# Designing Against a Helical Face of a BON Domain: Predict, Then Check

The target is a BON domain-containing protein from Gammaproteobacteria, and the site poses a problem of mixed chemistry. A binder must cover a greasy strip on one helix while also satisfying positive and negative charges around it. Small residues between these features leave shallow ground where a side chain may be too big, too small or too polar.

Both the structures and the verdicts here are computed, not measured: a computer judged whether each change strengthens, weakens or maintains binding. Whether any of these designs binds in reality is unknown.

Target sequence: MSTQQSTREAITDGVITAKVRAALGEDSITASYDIRVETLAGIVELSGFVGTDIVRIEALHVTEHVHGVLRVQDLLDVRSCD

Starting binder, a 73-residue minibinder: MSIAEIEREARRVKATIDEIAIALRRLIALQMKDPGDKEIFRQAMELLKIYQKHEVRYSELMREAEEKKAAAQ

Co-folded model of the target and the binder:
Amino acid sequence: MSTQQSTREAITDGVITAKVRAALGEDSITASYDIRVETLAGIVELSGFVGTDIVRIEALHVTEHVHGVLRVQDLLDVRSCD
Amino acid sequence: MSIAEIEREARRVKATIDEIAIALRRLIALQMKDPGDKEIFRQAMELLKIYQKHEVRYSELMREAEEKKAAAQ
């Protein structure tokens, strides 16, 4: 078992996290929300508060289309501020 | 966008830049240990492009905020 293989997996997850955060910030619908992004073994977990189900669905869509993402876990909490 | 909204977005863009920089440094360190791995190099070049795009975006937001502050005087 190689220590470099475990390190490579952690670095790859970090790259995915960086790409997901960048994509969410570039998307006009999700850009204004503080969405937390965590990646473990290609599985991306989104958490935090969003304003509507539309934003929630868009965040999931943007994330699952990032190269390297195997699965998206939805832990977003929809909170209306009307 | 209001000045406050511009500054909030700038902070988010800056946080993303900082995270990209961390990932890029780790990729470069990994590349040094395995210099023949073309996939590591490809990932690093992809992140560098994203990094540069966000630096431009950050600069644009800071300029817009300063322009709005000047217009409000």

On the target, Ile11 and Val15 form the greasy strip. Arg8, Lys19 and Arg21 supply positive charge, Glu26 and Asp34 negative charge, and Ala18 and Ala22 the shallow ground. The binder answers with two helices joined by a loop. Each variant below is made from the incumbent, the best design so far, which at first is the starting binder.

## 1. Leu30Ile

Binder Leu30, on helix 1, packs against the target's Arg8 and Ile11. The swap to isoleucine keeps the side chain nonpolar and the same size, but moves its branch point closer to the backbone. Does that matter?

Prediction: the effect is strongly negative, and the incumbent stays. Ile30 still packs against target Arg8 and Ile11, so the listed contacts do not explain the result. The change in side-chain shape is a possible cause, no more.

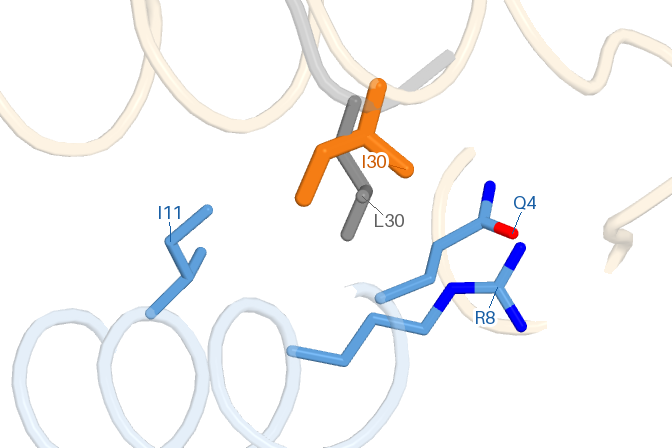
Close-up of Leu30Ile with the old side chain in gray, the new one in orange, and target residues Gln4, Arg8 and Ile11 in blue. Here and below, any dashes link polar atoms that lie close in one sampled model; the discussion ignores those that don't recur across predictions.

## 2. Glu46Ser

Glu46, on the binder's helix 2, packs against the target's Lys19 and forms a salt bridge with it. Serine is short and uncharged. How does the variant compare?

Prediction: it is inferior to the incumbent by the score, and the glutamate is kept. Ser46 makes only slight contact with target Lys19, and the salt bridge between binder Arg12 and target Asp34 disappears from the model too. The likely reason is the loss of a negative charge facing a lysine.

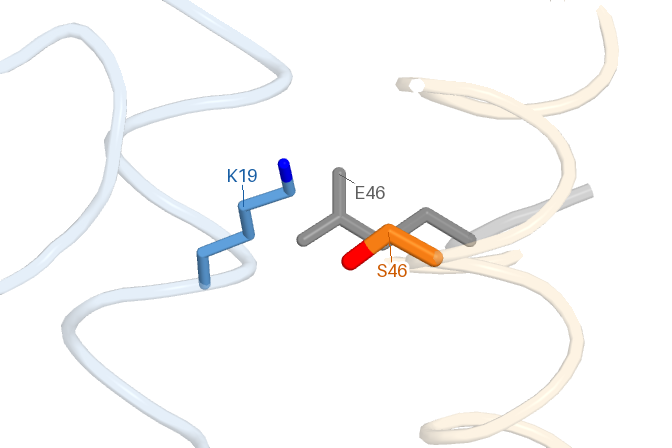
Close-up of Glu46Ser beside target Lys19.

## 3. Asp34Ser with Lys53Tyr

This variant makes two swaps. Binder Asp34, in the loop, forms a salt bridge with target Arg8, while binder Lys53, on helix 2, packs against target Glu26 and pairs with its charge. What happens when both charged residues become neutral?

Prediction: the variant underperforms badly in silico, and neither swap is carried forward. The model offers no trustworthy placement for it, so no new contacts can be read. Losing two charge pairs at once is a plausible reason, but the share owed to each swap is unknown.

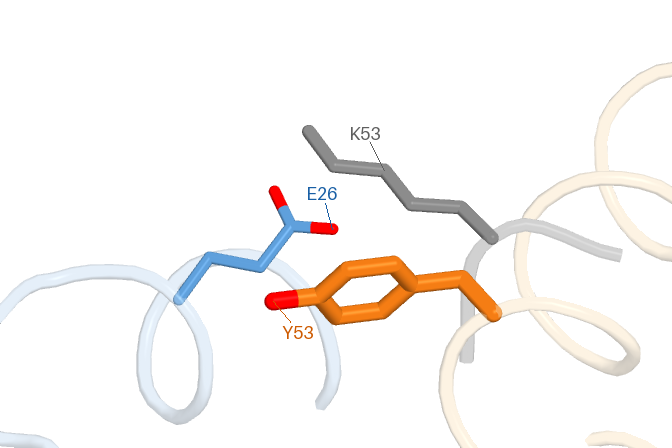
Close-up of Lys53Tyr, with target Glu26 drawn.

## 4. Ile20Tyr with Gln43Ala

Ile20, on helix 1 of the binder, lightly touches target Ala18. Gln43, on helix 2, lightly touches target Val15. One swap brings in a large aromatic ring, and the other trims a polar side chain to a methyl group. Can such marginal contacts be remodeled freely?

Prediction: far from it. The pair is greatly inferior to the incumbent by the score and is dropped. The modelled pose is again too uncertain to interpret. Tyrosine's bulk may be hard to fit near Ala18, but the two swaps are not separated here.

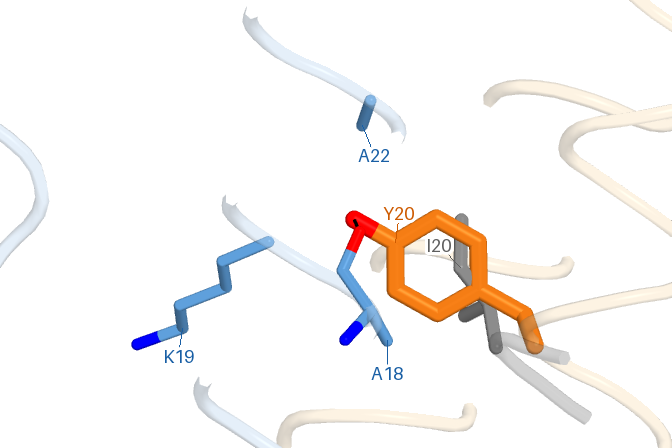
Close-up of Ile20Tyr, with target residues Ala18, Lys19 and Ala22 drawn.

## 5. Leu47Ile

Leu47, on the binder's helix 2, packs against the target's Val15. Isoleucine is equally nonpolar and equal in size. Is it an even trade?

Prediction: the effect is negative, so Leu47 remains. Ile47 packs against target Lys19 instead of Val15. Elsewhere, binder Glu19 loses its packing on Ala18 and its salt bridge with Arg21, and binder Lys53 loses its packing on Glu26. Leucine's shape probably suits the greasy contact with Val15 better.

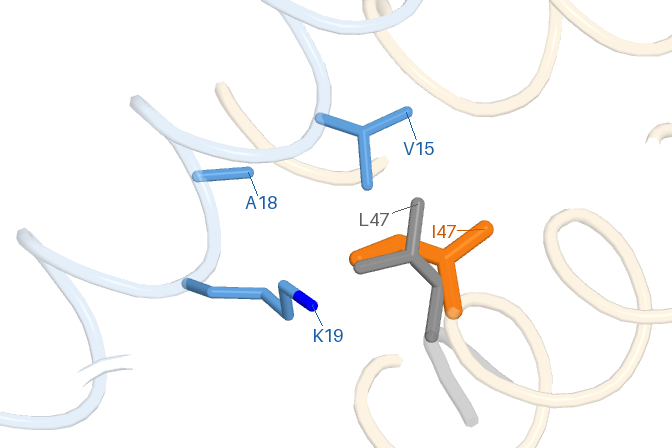
Close-up of Leu47Ile near target residues Val15, Ala18 and Lys19.

## 6. Glu19Ile

Glu19 lies on the binder's helix 1. It packs against target Ala18 and Arg21, and forms a salt bridge with Arg21. Isoleucine cannot keep that charge pairing. Is the salt bridge worth more than a greasy side chain here?

Prediction: the variant outperforms the incumbent in silico and takes its place, so Ile19 is carried forward. The new side chain still packs against target Ala18 and Arg21, without the salt bridge. A nonpolar residue probably suits the surface around Ala18 well enough to repay the lost charge pair.

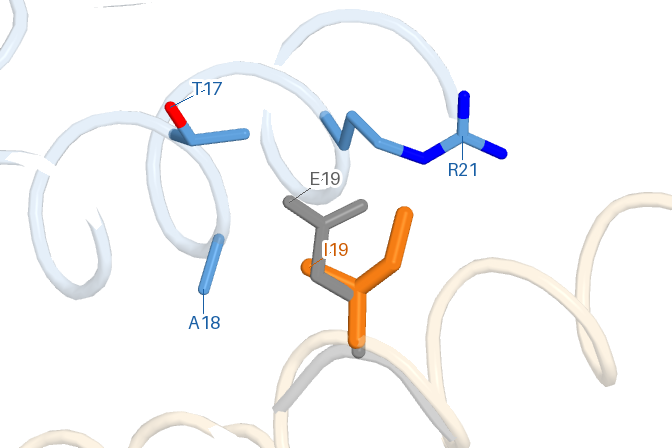
Close-up of Glu19Ile, with target residues Thr17, Ala18 and Arg21 drawn.

## 7. Arg26Ile

Binder Arg26, on helix 1, packs against the target's Ile11. The swap puts isoleucine against isoleucine, trading a long, charged side chain for a shorter, greasy one. Does like suit like?

Prediction: the variant is far inferior by the score, and Arg26 stays. It has no reliably modelled pose, so the contacts cannot show why. Arginine's length or its charge may matter here, and this swap removes both.

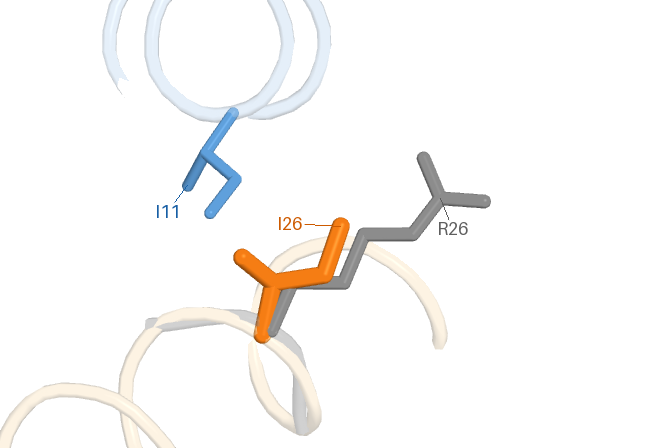
Close-up of Arg26Ile, with the variant laid onto the earlier design's pose and target Ile11 drawn.

## 8. Glu39Asp with Ala44His

Neither Glu39 nor Ala44, both on the binder's helix 2, has a lasting contact with the target. The first swap shortens an acid while keeping its charge, and the second introduces a ring. Do edits away from the main contacts change anything?

Prediction: the variant performs about as well as the incumbent, which is retained. Asp39 gains a salt bridge with target Arg8, while His44 still finds no steady partner. The added charge pair brings no visible benefit, perhaps because binder Asp34 and Asp37 already serve that arginine.

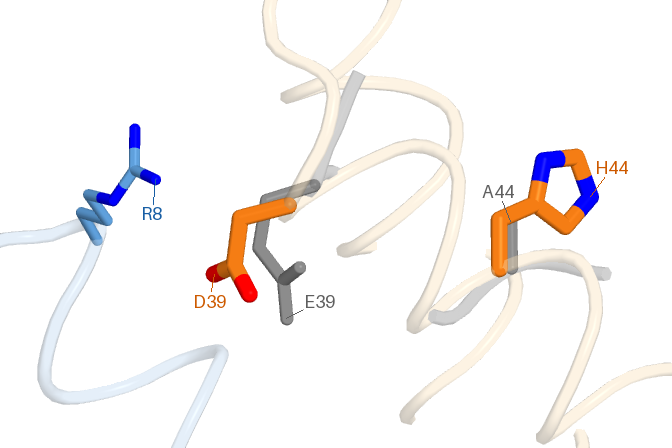
Close-up of Glu39Asp and Ala44His, with target Arg8 drawn.

## 9. Ile50Thr

Ile50, on helix 2 of the binder, makes light contact with target Lys19 and Ala22 in the incumbent. Threonine is slightly smaller and carries a hydroxyl group. How much can so modest a contact matter?

Prediction: a great deal, since the effect is strongly negative and Ile50 is kept. Thr50 lightly touches target Ala22 and Glu26. Binder Arg12 gains a hydrogen bond to the backbone of Ser32 and packing on Asp34, yet binder Leu27 loses its packing on Ile11. Threonine's greater polarity is the likely drawback.

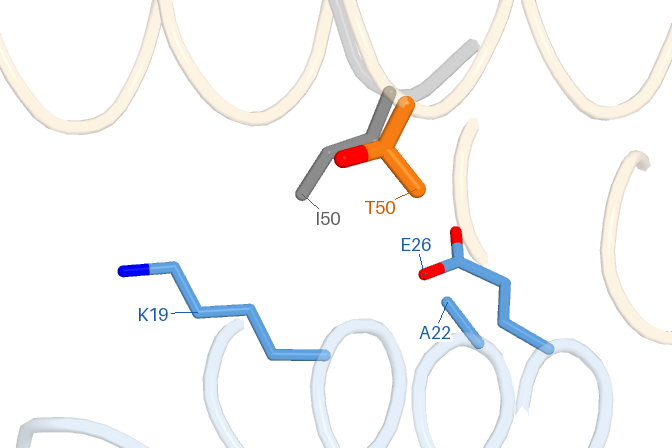
Close-up of Ile50Thr, with target residues Lys19, Ala22 and Glu26 drawn.

## 10. Ala15His with Ile20Ala

Two swaps on helix 1 come together. Binder Ala15 lightly touches target Arg21, and binder Ile20 lightly touches target Ala18. One position gains a polar ring and the other shrinks to a methyl group. What is the joint effect?

Prediction: positive. The variant becomes the incumbent, carrying His15 and Ala20 alongside Ile19. His15 packs against target Arg21 and hydrogen-bonds to it, while Ala20 still touches Ala18 lightly. Binder Arg12 gains a backbone hydrogen bond to Arg21 and packing on Asp34. Ile19 now packs on Thr17 rather than Arg21, and Thr16 and His54 lose their packing on Ala22 and Glu26. The new contacts to Arg21 may help, but this variant alone cannot divide the credit.

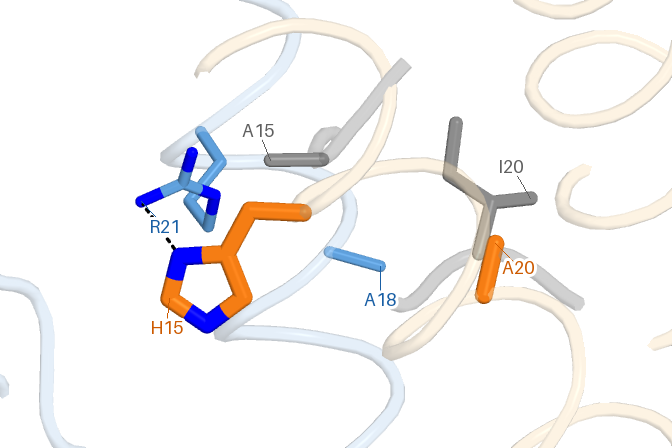
Close-up of Ala15His and Ile20Ala, with target residues Ala18 and Arg21 drawn.

## 11. Ile19Glu

Binder Ile19 now packs against target Thr17 and Ala18. This swap restores the original glutamate, with His15 and Ala20 in place. Could the charge be useful again beside Arg21?

Prediction: the variant underperforms the incumbent by a wide margin, and Ile19 stays. Glu19 packs against target Arg21, but binder Arg12 loses its backbone hydrogen bond to that residue, and binder Thr16 loses both its hydrogen bond and its packing there, moving onto Ala22. As before, a nonpolar side chain seems to suit position 19 better than a charged one.

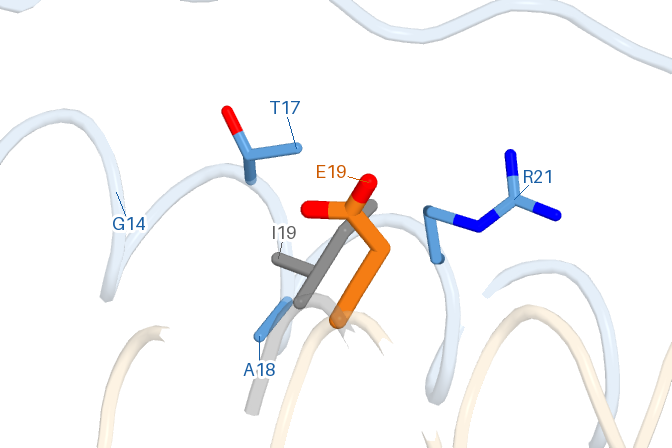
Close-up of Ile19Glu, with target residues Gly14, Thr17, Ala18 and Arg21 drawn.

## 12. His15Asp with Leu27Tyr

Binder His15 packs against and hydrogen-bonds to target Arg21. Binder Leu27, also on helix 1, packs against target Ile11 and Val15. The swaps place an acid near the arginine and a bulky, partly polar ring on the greasy strip. Does the combination work?

Prediction: it is far inferior by the score, and both original residues stay. With no dependable pose, new contacts cannot be described. Tyrosine may be too large or too polar for the space leucine fills, but the effect of the aspartate is not isolated.

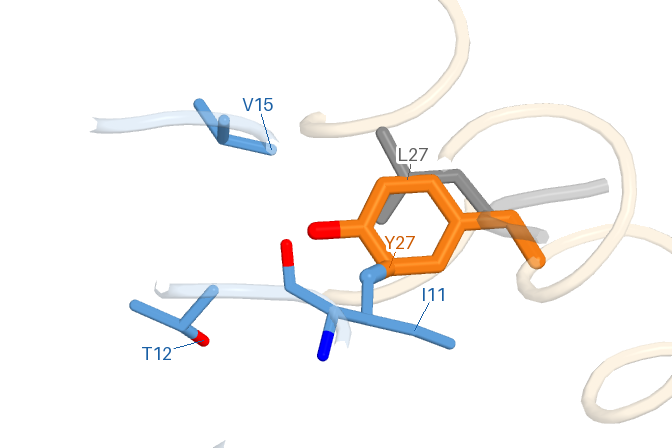
Close-up of Leu27Tyr, with target residues Ile11, Thr12 and Val15 drawn.

## 13. Glu39Asp

Glu39, on the binder's helix 2, has no lasting target contact. The swap to aspartate appears here without a partner edit. What does it do alone?

Prediction: essentially nothing, as the variant ties with the incumbent, which is kept. Asp39 finds no steady target contact in this model, although binder Arg42 now sits near target Lys19, a like charge. The small effect fits a position where both residues are acidic and neither is firmly engaged.

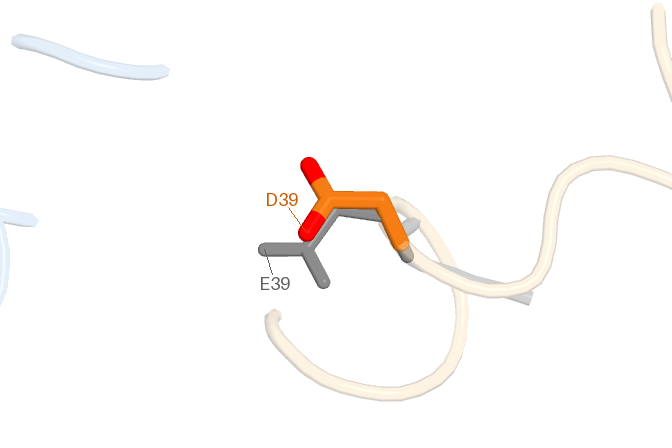
Close-up of Glu39Asp, with no target residue close enough to be drawn.

## 14. Ala20Ile

Binder Ala20 lightly touches target Ala18. This swap returns the original isoleucine while keeping His15 and Ile19. Does the larger greasy side chain add useful contact?

Prediction: the effect is negative, and Ala20 stays. Ile20 still touches Ala18 only lightly. Binder Thr16, Ile19 and Lys53 gain packing on Ala22, Arg21 and Glu26, but Ile19 loses Thr17, and Ile50 loses its packing on Lys19 and Ala22. With His15 present, the smaller side chain is thus favored at position 20, probably because the extra bulk shifts its neighbors.

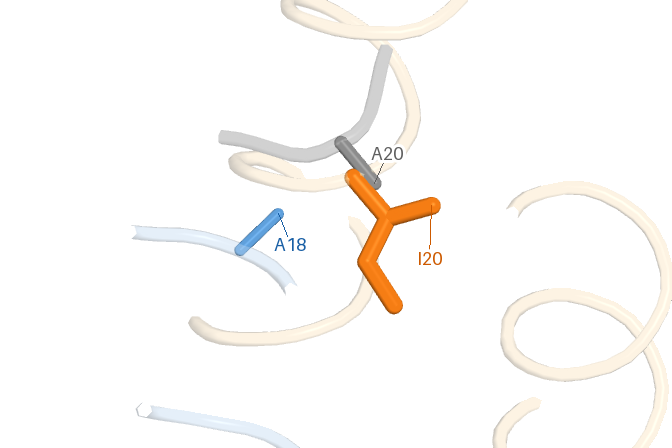
Close-up of Ala20Ile, with target Ala18 drawn.

## 15. Asp37Gln

Asp37, in the binder's loop, forms a salt bridge with target Arg8. Glutamine is longer and polar but has no charge. Can polarity stand in for charge?

Prediction: not here. The variant is greatly inferior to the incumbent by the score, and Asp37 stays. No confident placement emerges from the model, but losing the negative charge opposite an arginine is a likely reason.

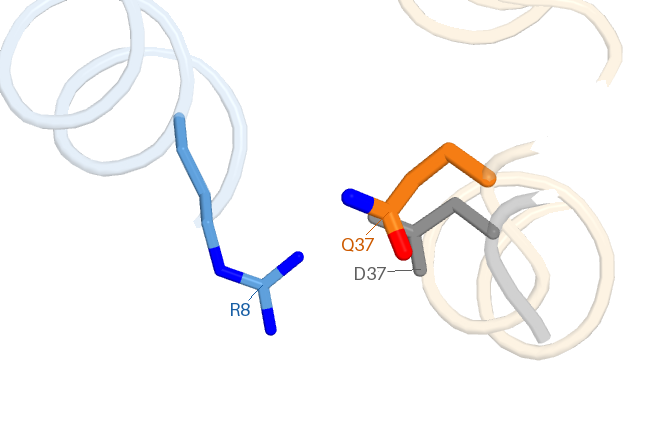
Close-up of Asp37Gln, with target Arg8 drawn.

## 16. Arg8Glu with Ala20Ile

Binder Arg8, on helix 1, has no steady target contact, and binder Ala20 lightly touches target Ala18. The first swap reverses a charge, while the second restores isoleucine. Does the new acid help?

Prediction: the variant underperforms in silico, and the incumbent is unchanged. Glu8 lies near target Asp34, a like charge. Binder Arg12 and Thr16 lose their hydrogen bonds to target Arg21. Ala20Ile is already unfavorable alone, so the contribution of Glu8 remains unclear, though its position near another acid offers no obvious advantage.

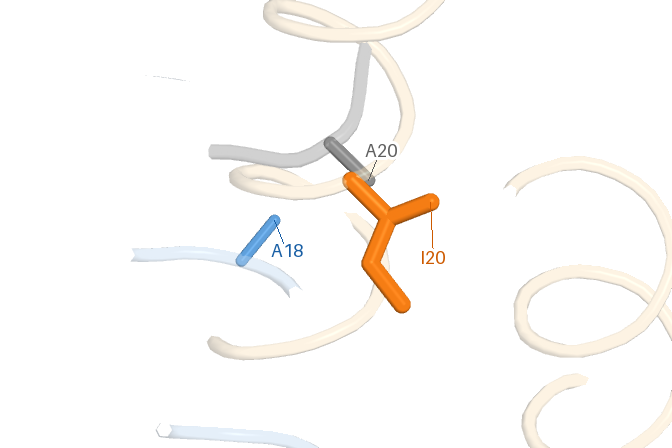
Close-up of Ala20Ile, with target Ala18 drawn.

## 17. Ile19Glu with Ala20Ile

Binder Ile19 packs against target Thr17 and Ala18, and its neighbor Ala20 touches Ala18 lightly. Both positions now return to their original residues, leaving His15 in place. Do the two work better as a pair?

Prediction: the effect is strongly negative, and neither swap is adopted. Glu19 recovers its salt bridge with target Arg21 and packs against Ala18 and Arg21. However, His15 loses its hydrogen bond to Arg21, as does the backbone of Arg12, which also loses its packing on Asp34. One regained charge pair apparently does not compensate.

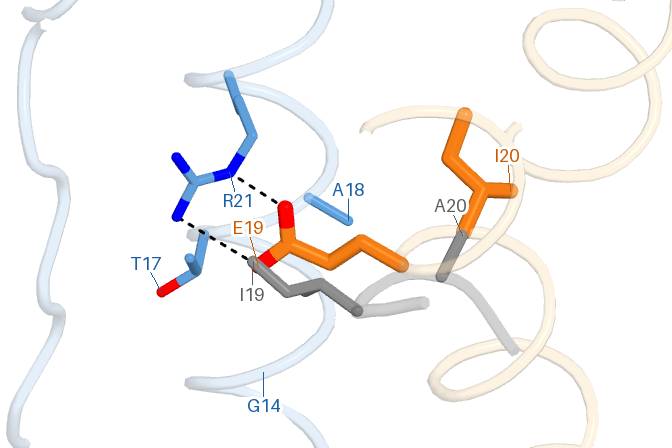
Close-up of Ile19Glu and Ala20Ile, with target residues Gly14, Thr17, Ala18 and Arg21 drawn.

## The best design and what this target wants

The overall best is the variant from section 10, which carries Glu19Ile, Ala15His and Ile20Ala. It is predicted to be far better than the starting binder, with a confidently modelled interface.

Final binder: MSIAEIEREARRVKHTIDIAAIALRRLIALQMKDPGDKEIFRQAMELLKIYQKHEVRYSELMREAEEKKAAAQ

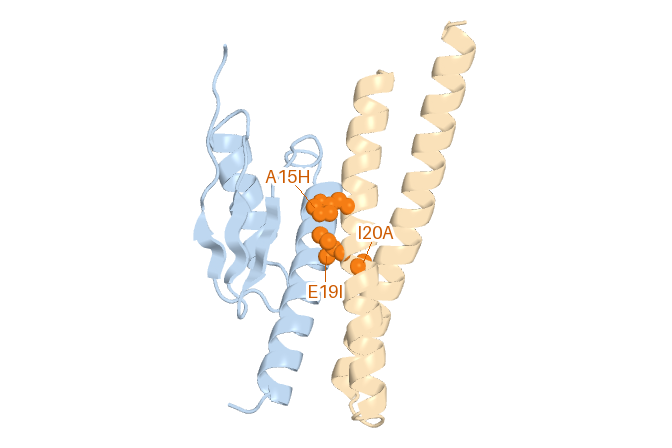
The whole final complex, with the target in pale blue, the binder in pale orange, and the side chains that differ from the start shown as orange spheres.

The predictions favor nonpolar side chains of particular shapes along the greasy strip. Leucine is preferred to isoleucine at binder positions 30 and 47, facing target Ile11 and Val15, and isoleucine to threonine at position 50. Leu27 also covers the strip, though its only test came with a second swap. Greasiness is not a universal answer, because Arg26 beats isoleucine against target Ile11.

Around this strip, charge should match charge. Binder Glu46 suits target Lys19, and Asp37 suits target Arg8; neutral replacements fare worse at both. Asp34 and Lys53 form similar pairs with target Arg8 and Glu26, but they were only changed together. A salt bridge is not always worth having, however: at position 19, isoleucine beats glutamate in both backgrounds tested, even though glutamate can pair with target Arg21.

Near target Ala18, position 20 favors alanine over isoleucine when His15 is present. His15 itself makes promising contacts with Arg21, but its separate value is unproven. Position 39 tolerates either acid.

For a new binder, the predictions therefore favor keeping leucines on the strip, acids opposite Arg8 and Lys19, and a small residue at position 20. They advise against removing those acids, placing a charge at position 19, or assuming that similar greasy residues are interchangeable.